The starting design is a minibinder of 66 residues that lays two helices against a largely helical patch on its target, a recombinase family protein from Bacillota.

Target sequence: MTGINFGYMRVSTKEQNLDRQYEALKNYVTDKDYIYSDKASGKDMERKGFQDMLKAMRKGDTLYIKSIDRLGRNKELIKDYLEQFKKKGVRVKIIDLPTTMQDVPEGQEWVIDMINNIIIEVYTSMAEQER

Starting design: ESLDEKLLRSLGESSLKMLNDIQAEGAKLPPGASLAERKAAAEKVFEQGKKDLARDDRDLVAEANQ

This is the structural model for those sequences.
Amino acid sequence: MTGINFGYMRVSTKEQNLDRQYEALKNYVTDKDYIYSDKASGKDMERKGFQDMLKAMRKGDTLYIKSIDRLGRNKELIKDYLEQFKKKGVRVKIIDLPTTMQDVPEGQEWVIDMINNIIIEVYTSMAEQER
Amino acid sequence: ESLDEKLLRSLGESSLKMLNDIQAEGAKLPPGASLAERKAAAEKVFEQGKKDLARDDRDLVAEANQ
């Protein structure tokens, strides 16, 4: 069964990388109706676009995001979303994290999972420091 | 390119290096090596990878502050 490719973008008034996010996603998500986005306005932004996307996705679908920070900057939040996607049967591919983009060889799922967990730990540790 | 973008790209590059290093360590094991033995070899690579990431990130931050 062929799933739908979804994309997610998160932008703020301080970010000038919207074009870079879209350019990366359009190579994998050809139907723009499946690209969801949210804006940061200085208020809580975890929101309507992402939640609508979650409601629309089904088992077998694939989510593309450009970088892990599009899911958030908090480790527990990122891991919770990744677990939710796993339970839904949705594959998450992070374009800037190549180990998520590869097919997982039989018997090596634990290696890829461990590498990805390390990367998330390092990223979120840095994001939680002063920044 | 922002510091966050540089750090995220560096993390991506490191993920591939760790994968390659784990495959290289696995190739040194005898063909009948157990899952436990393979995990032990990989753990050494994981621990070194964590140390390397911490150093590289400090270097990136230091360069950005110049």

All structures and outcomes described here are computed predictions, not measurements, and real binding may differ.

On the binder's first helix, Leu11, Ser15, Met18, Leu19 and Ile22 follow a nonpolar strip of the target running from Tyr123 through Ile119 and Ile115 to Val111. Binder Asp4 and Glu5 form salt bridges with target Arg73 and Arg20, respectively. The second helix stretches from target Trp110, past Ile118 and Val122, to Met126.

## Mutant 1: E5Y/I22L

Problem: Is predicted binding diminished in the E5Y/I22L mutant?

Solution: Yes, greatly, so the starting design stays. On the first helix, tyrosine removes the charge that paired with target Arg20, while leucine reshapes the side chain against target Val111. The mutant cannot be placed reliably on the target, and either edit could be responsible.

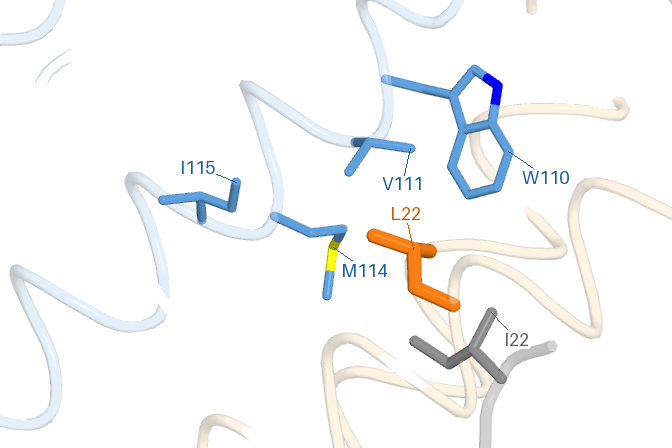
Binder edit I22L near target Trp110, Val111 and Ile115, with the old side chain gray, the new one orange and target residues blue. Dashes in these pictures mark polar contacts in a single prediction; the description keeps to bonds found in a majority of the models.

## Mutant 2: L19W

Problem: May I ask whether L19W is bad news for predicted binding?

Solution: No, it is very good news, and this becomes the best design so far. Leu19, on the binder's first helix, touched target Ile112 and Ile115. Tryptophan keeps both and also reaches Pro105, Gln108 and Val111, while binder Gln23 gains a hydrogen bond to Gln108. The broad ring probably fills space between the target's loop and helix.

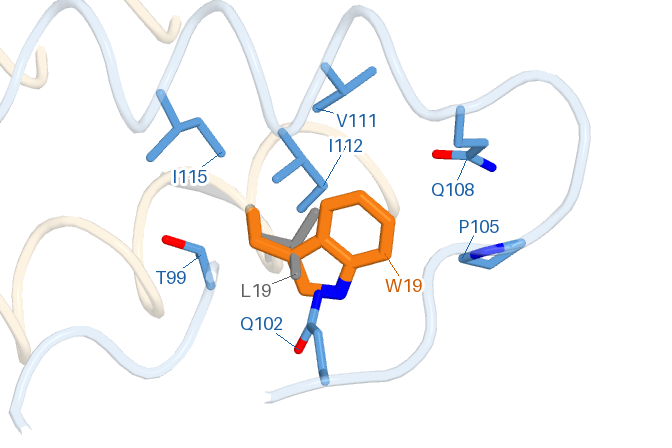
L19W among target Pro105, Gln108, Val111, Ile112 and Ile115.

## Mutant 3: L7Y/W19S

Problem: Does L7Y/W19S do anything to modelled binding at all?

Solution: Yes, it weakens it severely and is dropped. Binder Leu7 rested against target Met126, and Trp19 spanned the target's loop and helix. No dependable complex emerges, so the explanation is tentative: small, polar serine probably cannot replace the ring, though L7Y may contribute.

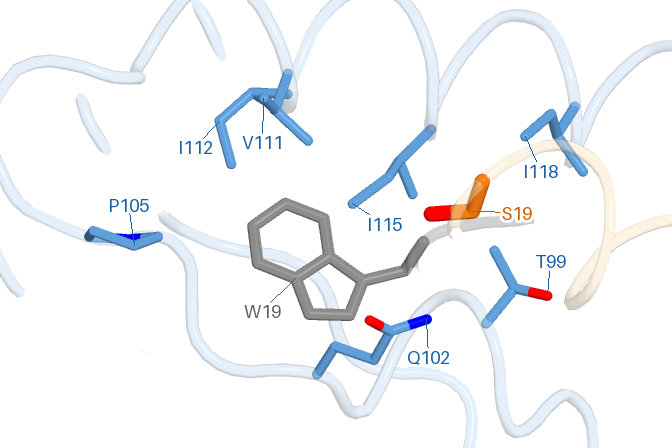
W19S beside target Pro105, Val111, Ile112 and Ile115.

## Mutant 4: W19S/Q23S

Problem: Is binding expected to diminish with W19S/Q23S?

Solution: Yes, sharply, and neither edit is kept. The first helix gives up both its tryptophan and the glutamine that hydrogen-bonded to target Gln108, and its placement becomes uncertain. A second large setback involving W19S casts suspicion on that edit without isolating it.

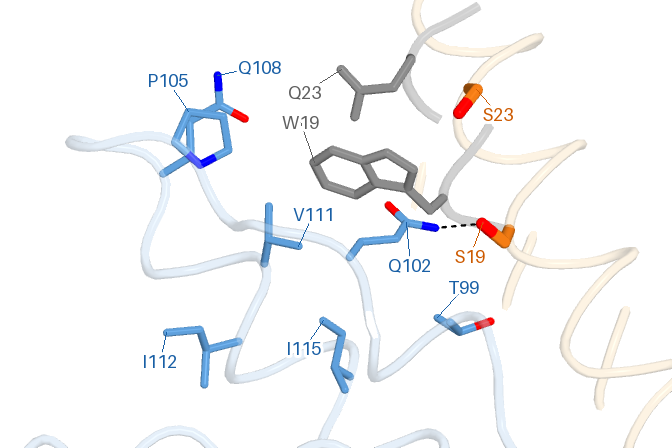
W19S/Q23S near target Pro105, Gln108 and Ile112.

## Mutant 5: G26F/D57L

Problem: Would you say G26F/D57L is bad news for predicted binding?

Solution: No, it is good news, and both edits join Trp19 in the best design so far. Gly26, on the binder's first helix, had no lasting contact, whereas phenylalanine meets target Gln108, Trp110 and Val111. On the second helix, leucine replaces a charged aspartate against nonpolar target Met126. Either edit could help by burying more hydrophobic surface.

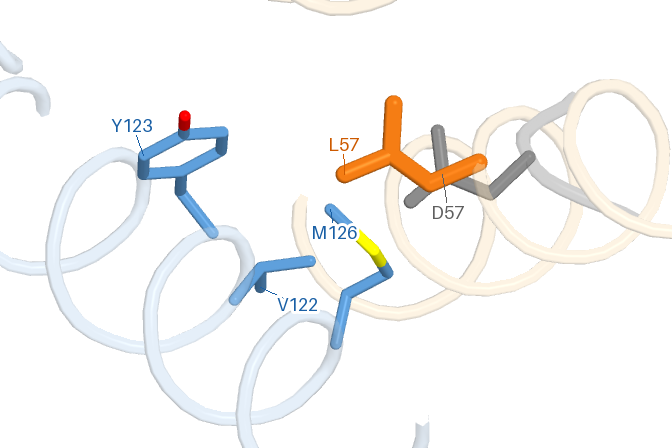
D57L beside target Val122, Tyr123 and Met126.

## Mutant 6: S15L/W19V

Problem: Does S15L/W19V have any effect on computed binding?

Solution: Yes, it weakens it greatly and is discarded. Binder Ser15 sat against target Thr99 and Ile119, where leucine may be too bulky, and valine lacks the reach of Trp19. With no trustworthy model of this complex, both explanations remain guesses.

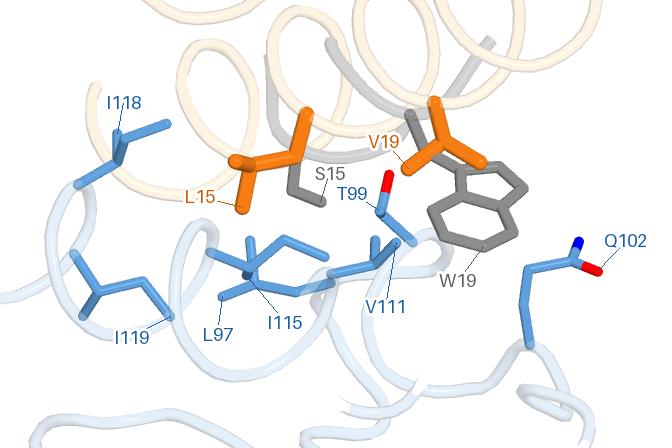
S15L/W19V near target Thr99, Val111, Ile115 and Ile119.

## Mutant 7: A42Y/A54S

Problem: Is modelled binding diminished in the A42Y/A54S mutant?

Solution: Yes, by a wide margin, so both second-helix alanines stay. Binder Ala42 touched target Trp110, but tyrosine instead meets Met114 and hydrogen-bonds to Asn117. Position 54 only grazes the target in either form. The binder shifts, and its Leu11 leaves target Ile119, suggesting that the large ring pushes the helices out of place.

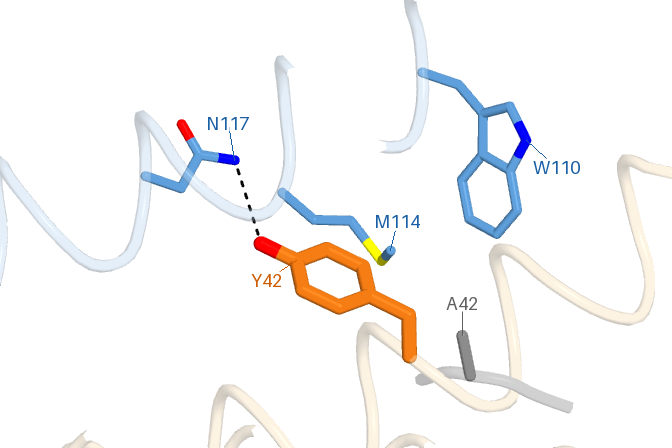
A42Y with target Trp110, Met114 and Asn117.

## Mutant 8: L7Y/L11M

Problem: If you don't mind my asking, is L7Y/L11M bad news for predicted binding?

Solution: It is neither good nor bad, and is not adopted. Binder position 7 trades target Met126 for Tyr123 and a hydrogen bond to Glu130. Methionine preserves the contacts of binder Leu11 with target Ile119 and Tyr123. Elsewhere, binder Lys50 pairs with target Glu121, while binder Asp4 nears the like-charged target Asp69, so gains and costs may cancel.

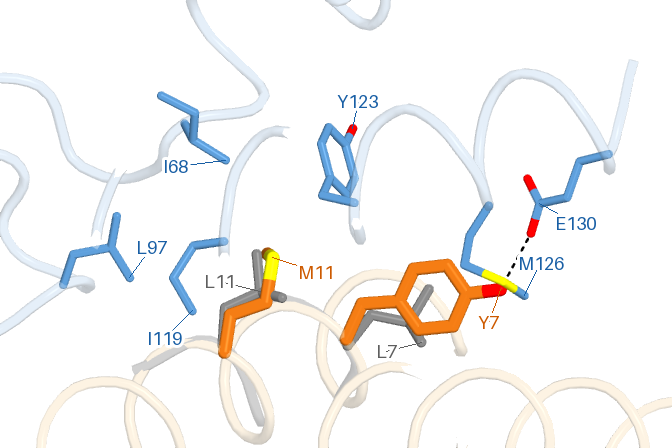
L7Y/L11M near target Ile119, Tyr123, Met126 and Glu130.

## Mutant 9: L11K

Problem: Does L11K do anything to predicted binding?

Solution: Yes, it weakens it drastically, and leucine stays. Lysine still reaches target Ile119 and Tyr123, but brings a charge into nonpolar surroundings, where shedding water is probably costly. Its first-helix neighbours are disturbed too: Ser15 loses target Ile119, and Leu8 exchanges target Ser67 and Tyr123 for Asp96.

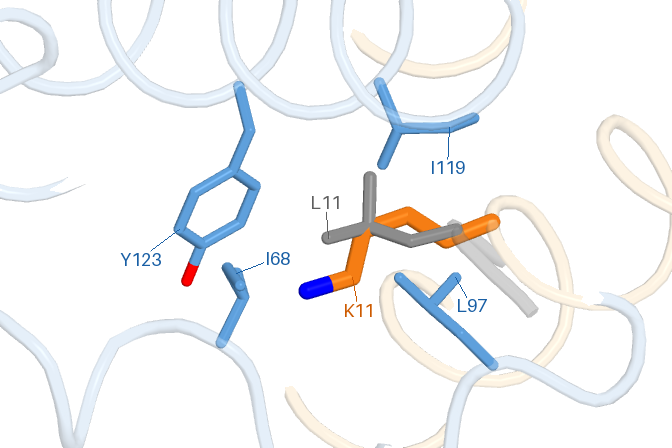
L11K among target Ile68, Leu97, Ile119 and Tyr123.

## Mutant 10: M18L/K39Y

Problem: Is computed binding diminished by M18L/K39Y?

Solution: Yes, it is diminished, and the pair is set aside. Binder Met18 spanned target Ile115 and Ile118, but leucine reaches only Ile115. On the second helix, tyrosine lies against target Trp110 as lysine did. Losing methionine's length is a plausible cause, though the edits are not separated.

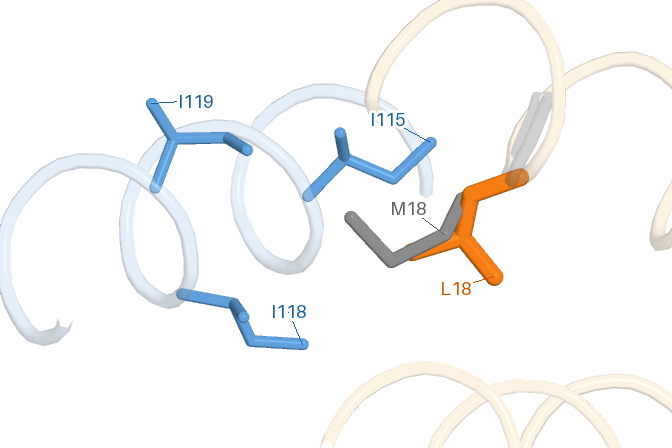
M18L beside target Ile115, Ile118 and Ile119.

## Mutant 11: M18A/L35H

Problem: May I ask if M18A/L35H is bad news for modelled binding?

Solution: Yes, it is bad news, and nothing carries forward. Alanine at binder position 18 also keeps target Ile115 and loses Ile118. Histidine, on the second helix, retains leucine's contact with target Trp110 but is more polar. The repeated loss at Ile118 hints that a long side chain suits position 18.

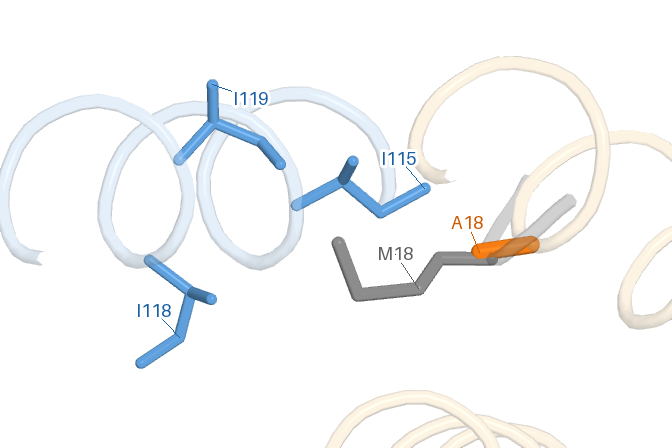
M18A beside target Ile115, Ile118 and Ile119.

## Mutant 12: V61I

Problem: Does V61I change predicted binding at all?

Solution: Not really, so valine stays. Near the end of the second helix, isoleucine keeps valine's contact with target Met126 and adds Glu130. An extra carbon beside a charged residue at the interface's edge probably offers little.

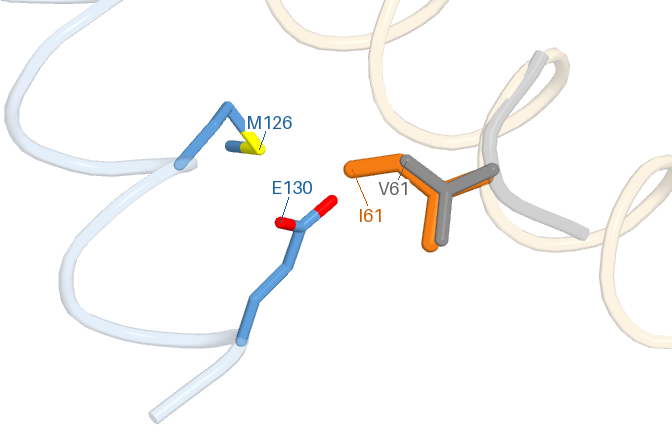
V61I with target Met126 and Glu130.

## Mutant 13: F46Y/L57V

Problem: Is binding expected to diminish in the F46Y/L57V mutant?

Solution: No, it is about the same, and the best design so far stands. On the second helix, Phe46 touched target Trp110, Val111, Met114 and Ile118, of which tyrosine keeps Met114 and Ile118. Valine holds leucine's contact with target Met126 and adds Val122. Both positions appear to tolerate modest changes.

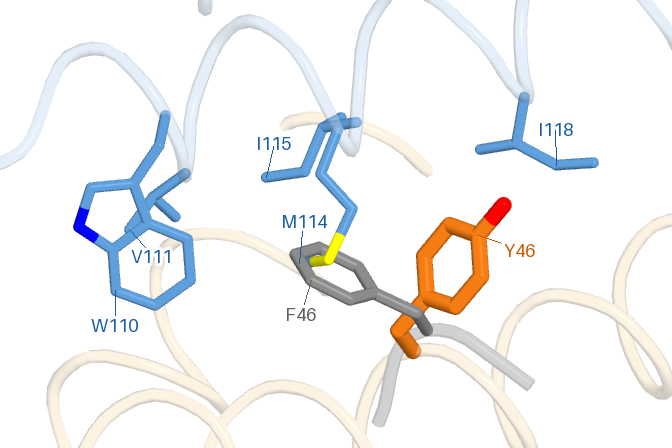
F46Y near target Trp110, Val111, Met114 and Ile118.

## Mutant 14: S14W/K50F

Problem: Is S14W/K50F, if I may ask, bad news for computed binding?

Solution: Yes, it is, and both edits are dropped. Binder Ser14 only brushed target Ile119, while tryptophan presses against Ile118 and Ile119. Phenylalanine, like the lysine it replaces, meets target Ile118. However, binder Met18 loses Ile118 and binder Trp19 loses target Ile115, so the added bulk may displace more useful contacts.

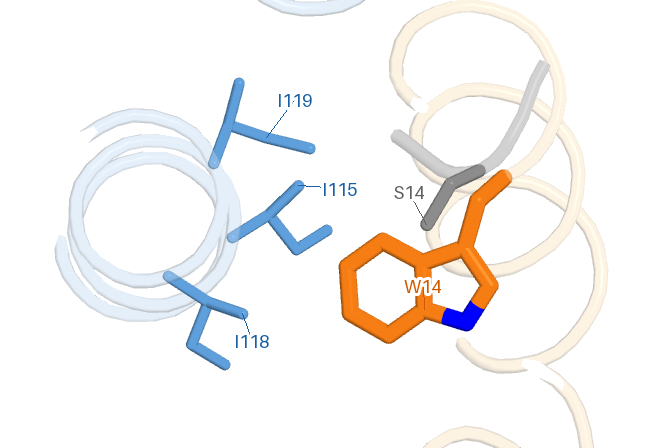
S14W beside target Ile115, Ile118 and Ile119.

## Mutant 15: K50G/L53Y

Problem: Does K50G/L53Y do anything to modelled binding?

Solution: Yes, it weakens it greatly and is not kept. Glycine all but loses the contact that binder Lys50 made with target Ile118, and may loosen the second helix. Binder Leu53 touched target Ile119 and Val122, whereas tyrosine here holds only Val122. Either loss could matter.

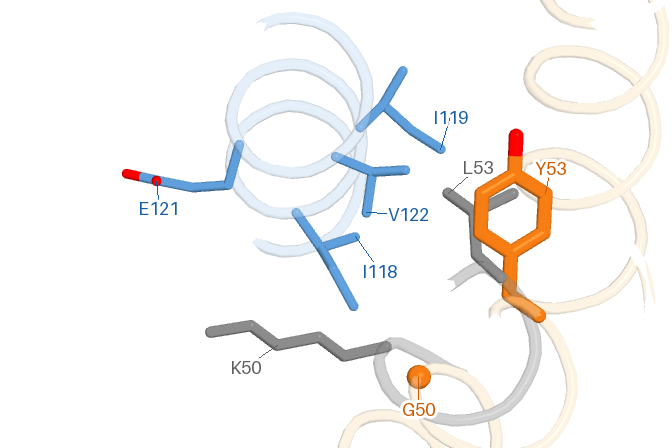
K50G/L53Y near target Ile118, Ile119, Glu121 and Val122.

## Mutant 16: R38I

Problem: Is predicted binding diminished in the R38I mutant?

Solution: No, it is essentially unchanged, and arginine stays. Either side chain merely skims target Trp110 from the second helix, which may explain the indifference. Binder Phe26 loses target Gln108 and binder Leu35 loses Trp110, at no evident cost.

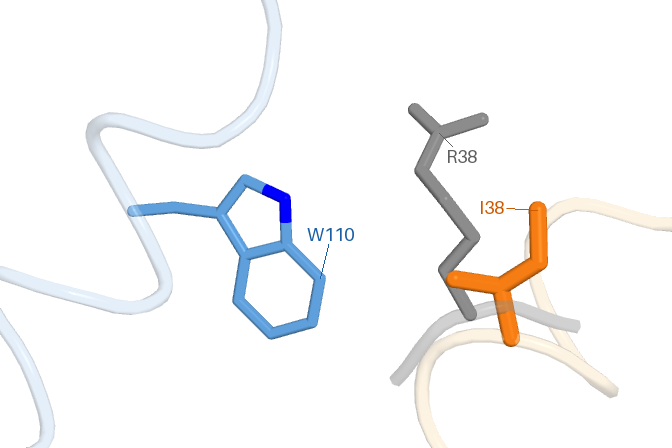
R38I next to target Trp110.

## Mutant 17: L53Y

Problem: Might I ask whether L53Y alone is bad news for predicted binding?

Solution: Yes, it is bad news, so leucine remains. Tyrosine keeps target Ile119 and Val122 and adds Ile118, so the contacts do not explain the decline. Its bulk or hydroxyl may suit this nonpolar spot poorly. The drop is smaller than with K50G/L53Y, suggesting that glycine added a cost there.

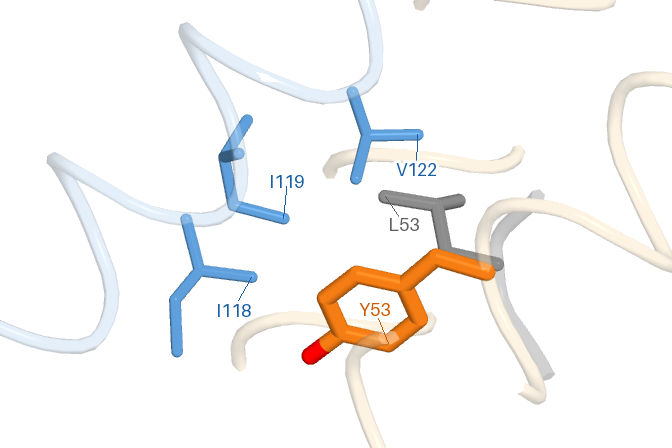
L53Y against target Ile118, Ile119 and Val122.

## Mutant 18: D4M/F46G

Problem: Does D4M/F46G do anything to computed binding at all?

Solution: Yes, it strengthens it, and this becomes the best design so far. Binder Asp4 no longer had a stable partner, and methionine just brushes target Asp69. Glycine gives up the contacts of binder Phe46, only grazing target Met114 and Ile118. The contacts do not account for the gain. Removing a negative charge near Asp69 or relieving crowding might help, but neither edit is tested alone.

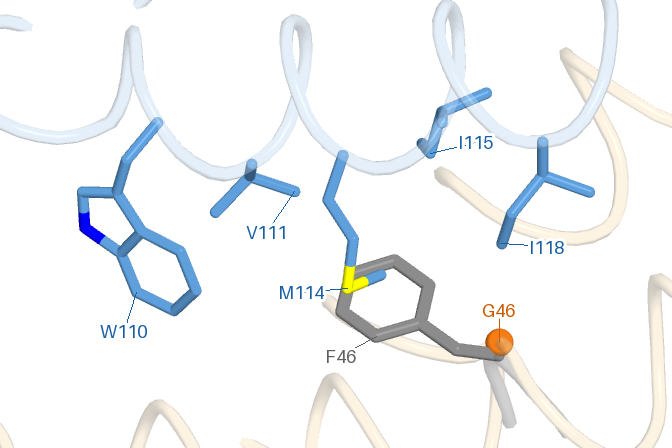
F46G near target Trp110, Val111, Met114 and Ile118.

## Mutant 19: S14V/S15F

Problem: Is modelled binding diminished by S14V/S15F?

Solution: Yes, severely, so both serines stay. Valine finds no lasting contact. Phenylalanine keeps serine's contacts with target Thr99 and Ile119 and adds Ile112, Ile115 and Asn116. Yet binder Glu5 loses its salt bridge to target Arg20, and binder Leu8 leaves target Ser67 and Asp69, as though the ring levers the start of the first helix away.

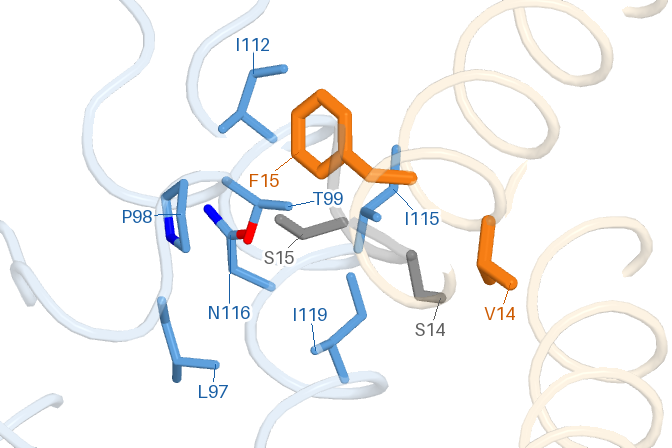
S14V/S15F among target Thr99, Ile112, Ile115, Asn116 and Ile119.

## The resulting design

The best design overall is mutant 18, which carries D4M/L19W/G26F/F46G/D57L. Its interface is confidently modelled, and it is predicted to bind far better than the starting design.

Final sequence: ESLMEKLLRSLGESSLKMWNDIQAEFAKLPPGASLAERKAAAEKVGEQGKKDLARDLRDLVAEANQ

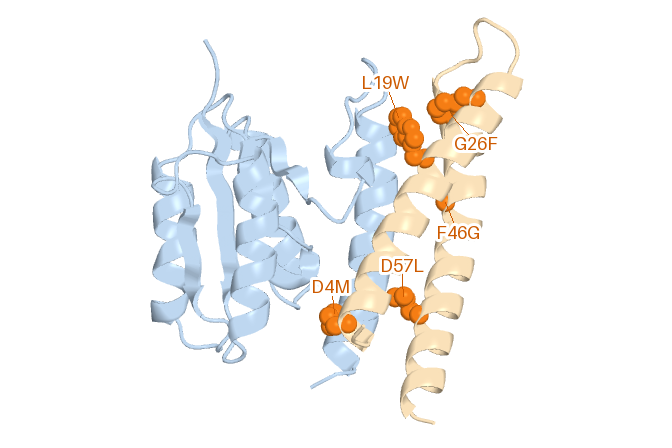
The whole final complex, with the target pale blue, the binder pale orange and side chains that differ from the start as orange spheres.

The predictions favor a binder that covers the target's nonpolar helix from Trp110 to Met126. The clearest preference is for tryptophan at binder position 19, bridging target Pro105 and Gln108 in the loop and Val111, Ile112 and Ile115 in the helix. Binder Phe26, beside target Trp110, and binder Leu57, against target Met126, are favored as a pair. So are binder Met4 and Gly46, which shows that position 46 need not be aromatic.

Binder position 11 prefers an uncharged, hydrophobic side chain against target Ile119 and Tyr123, and position 53 prefers leucine to tyrosine against target Val122. Less directly, paired edits support methionine at 18, small residues at 15 and 42, and keeping Glu5 and Lys50 opposite target Arg20 and Glu121.

The predictions argue against a positive charge at binder position 11 and a smaller residue at 19, and more tentatively against glycine at 50 and bulky side chains at 14, 15 or 42. Added bulk appears to help where it fills open space, and to hurt where it displaces contacts the binder already makes.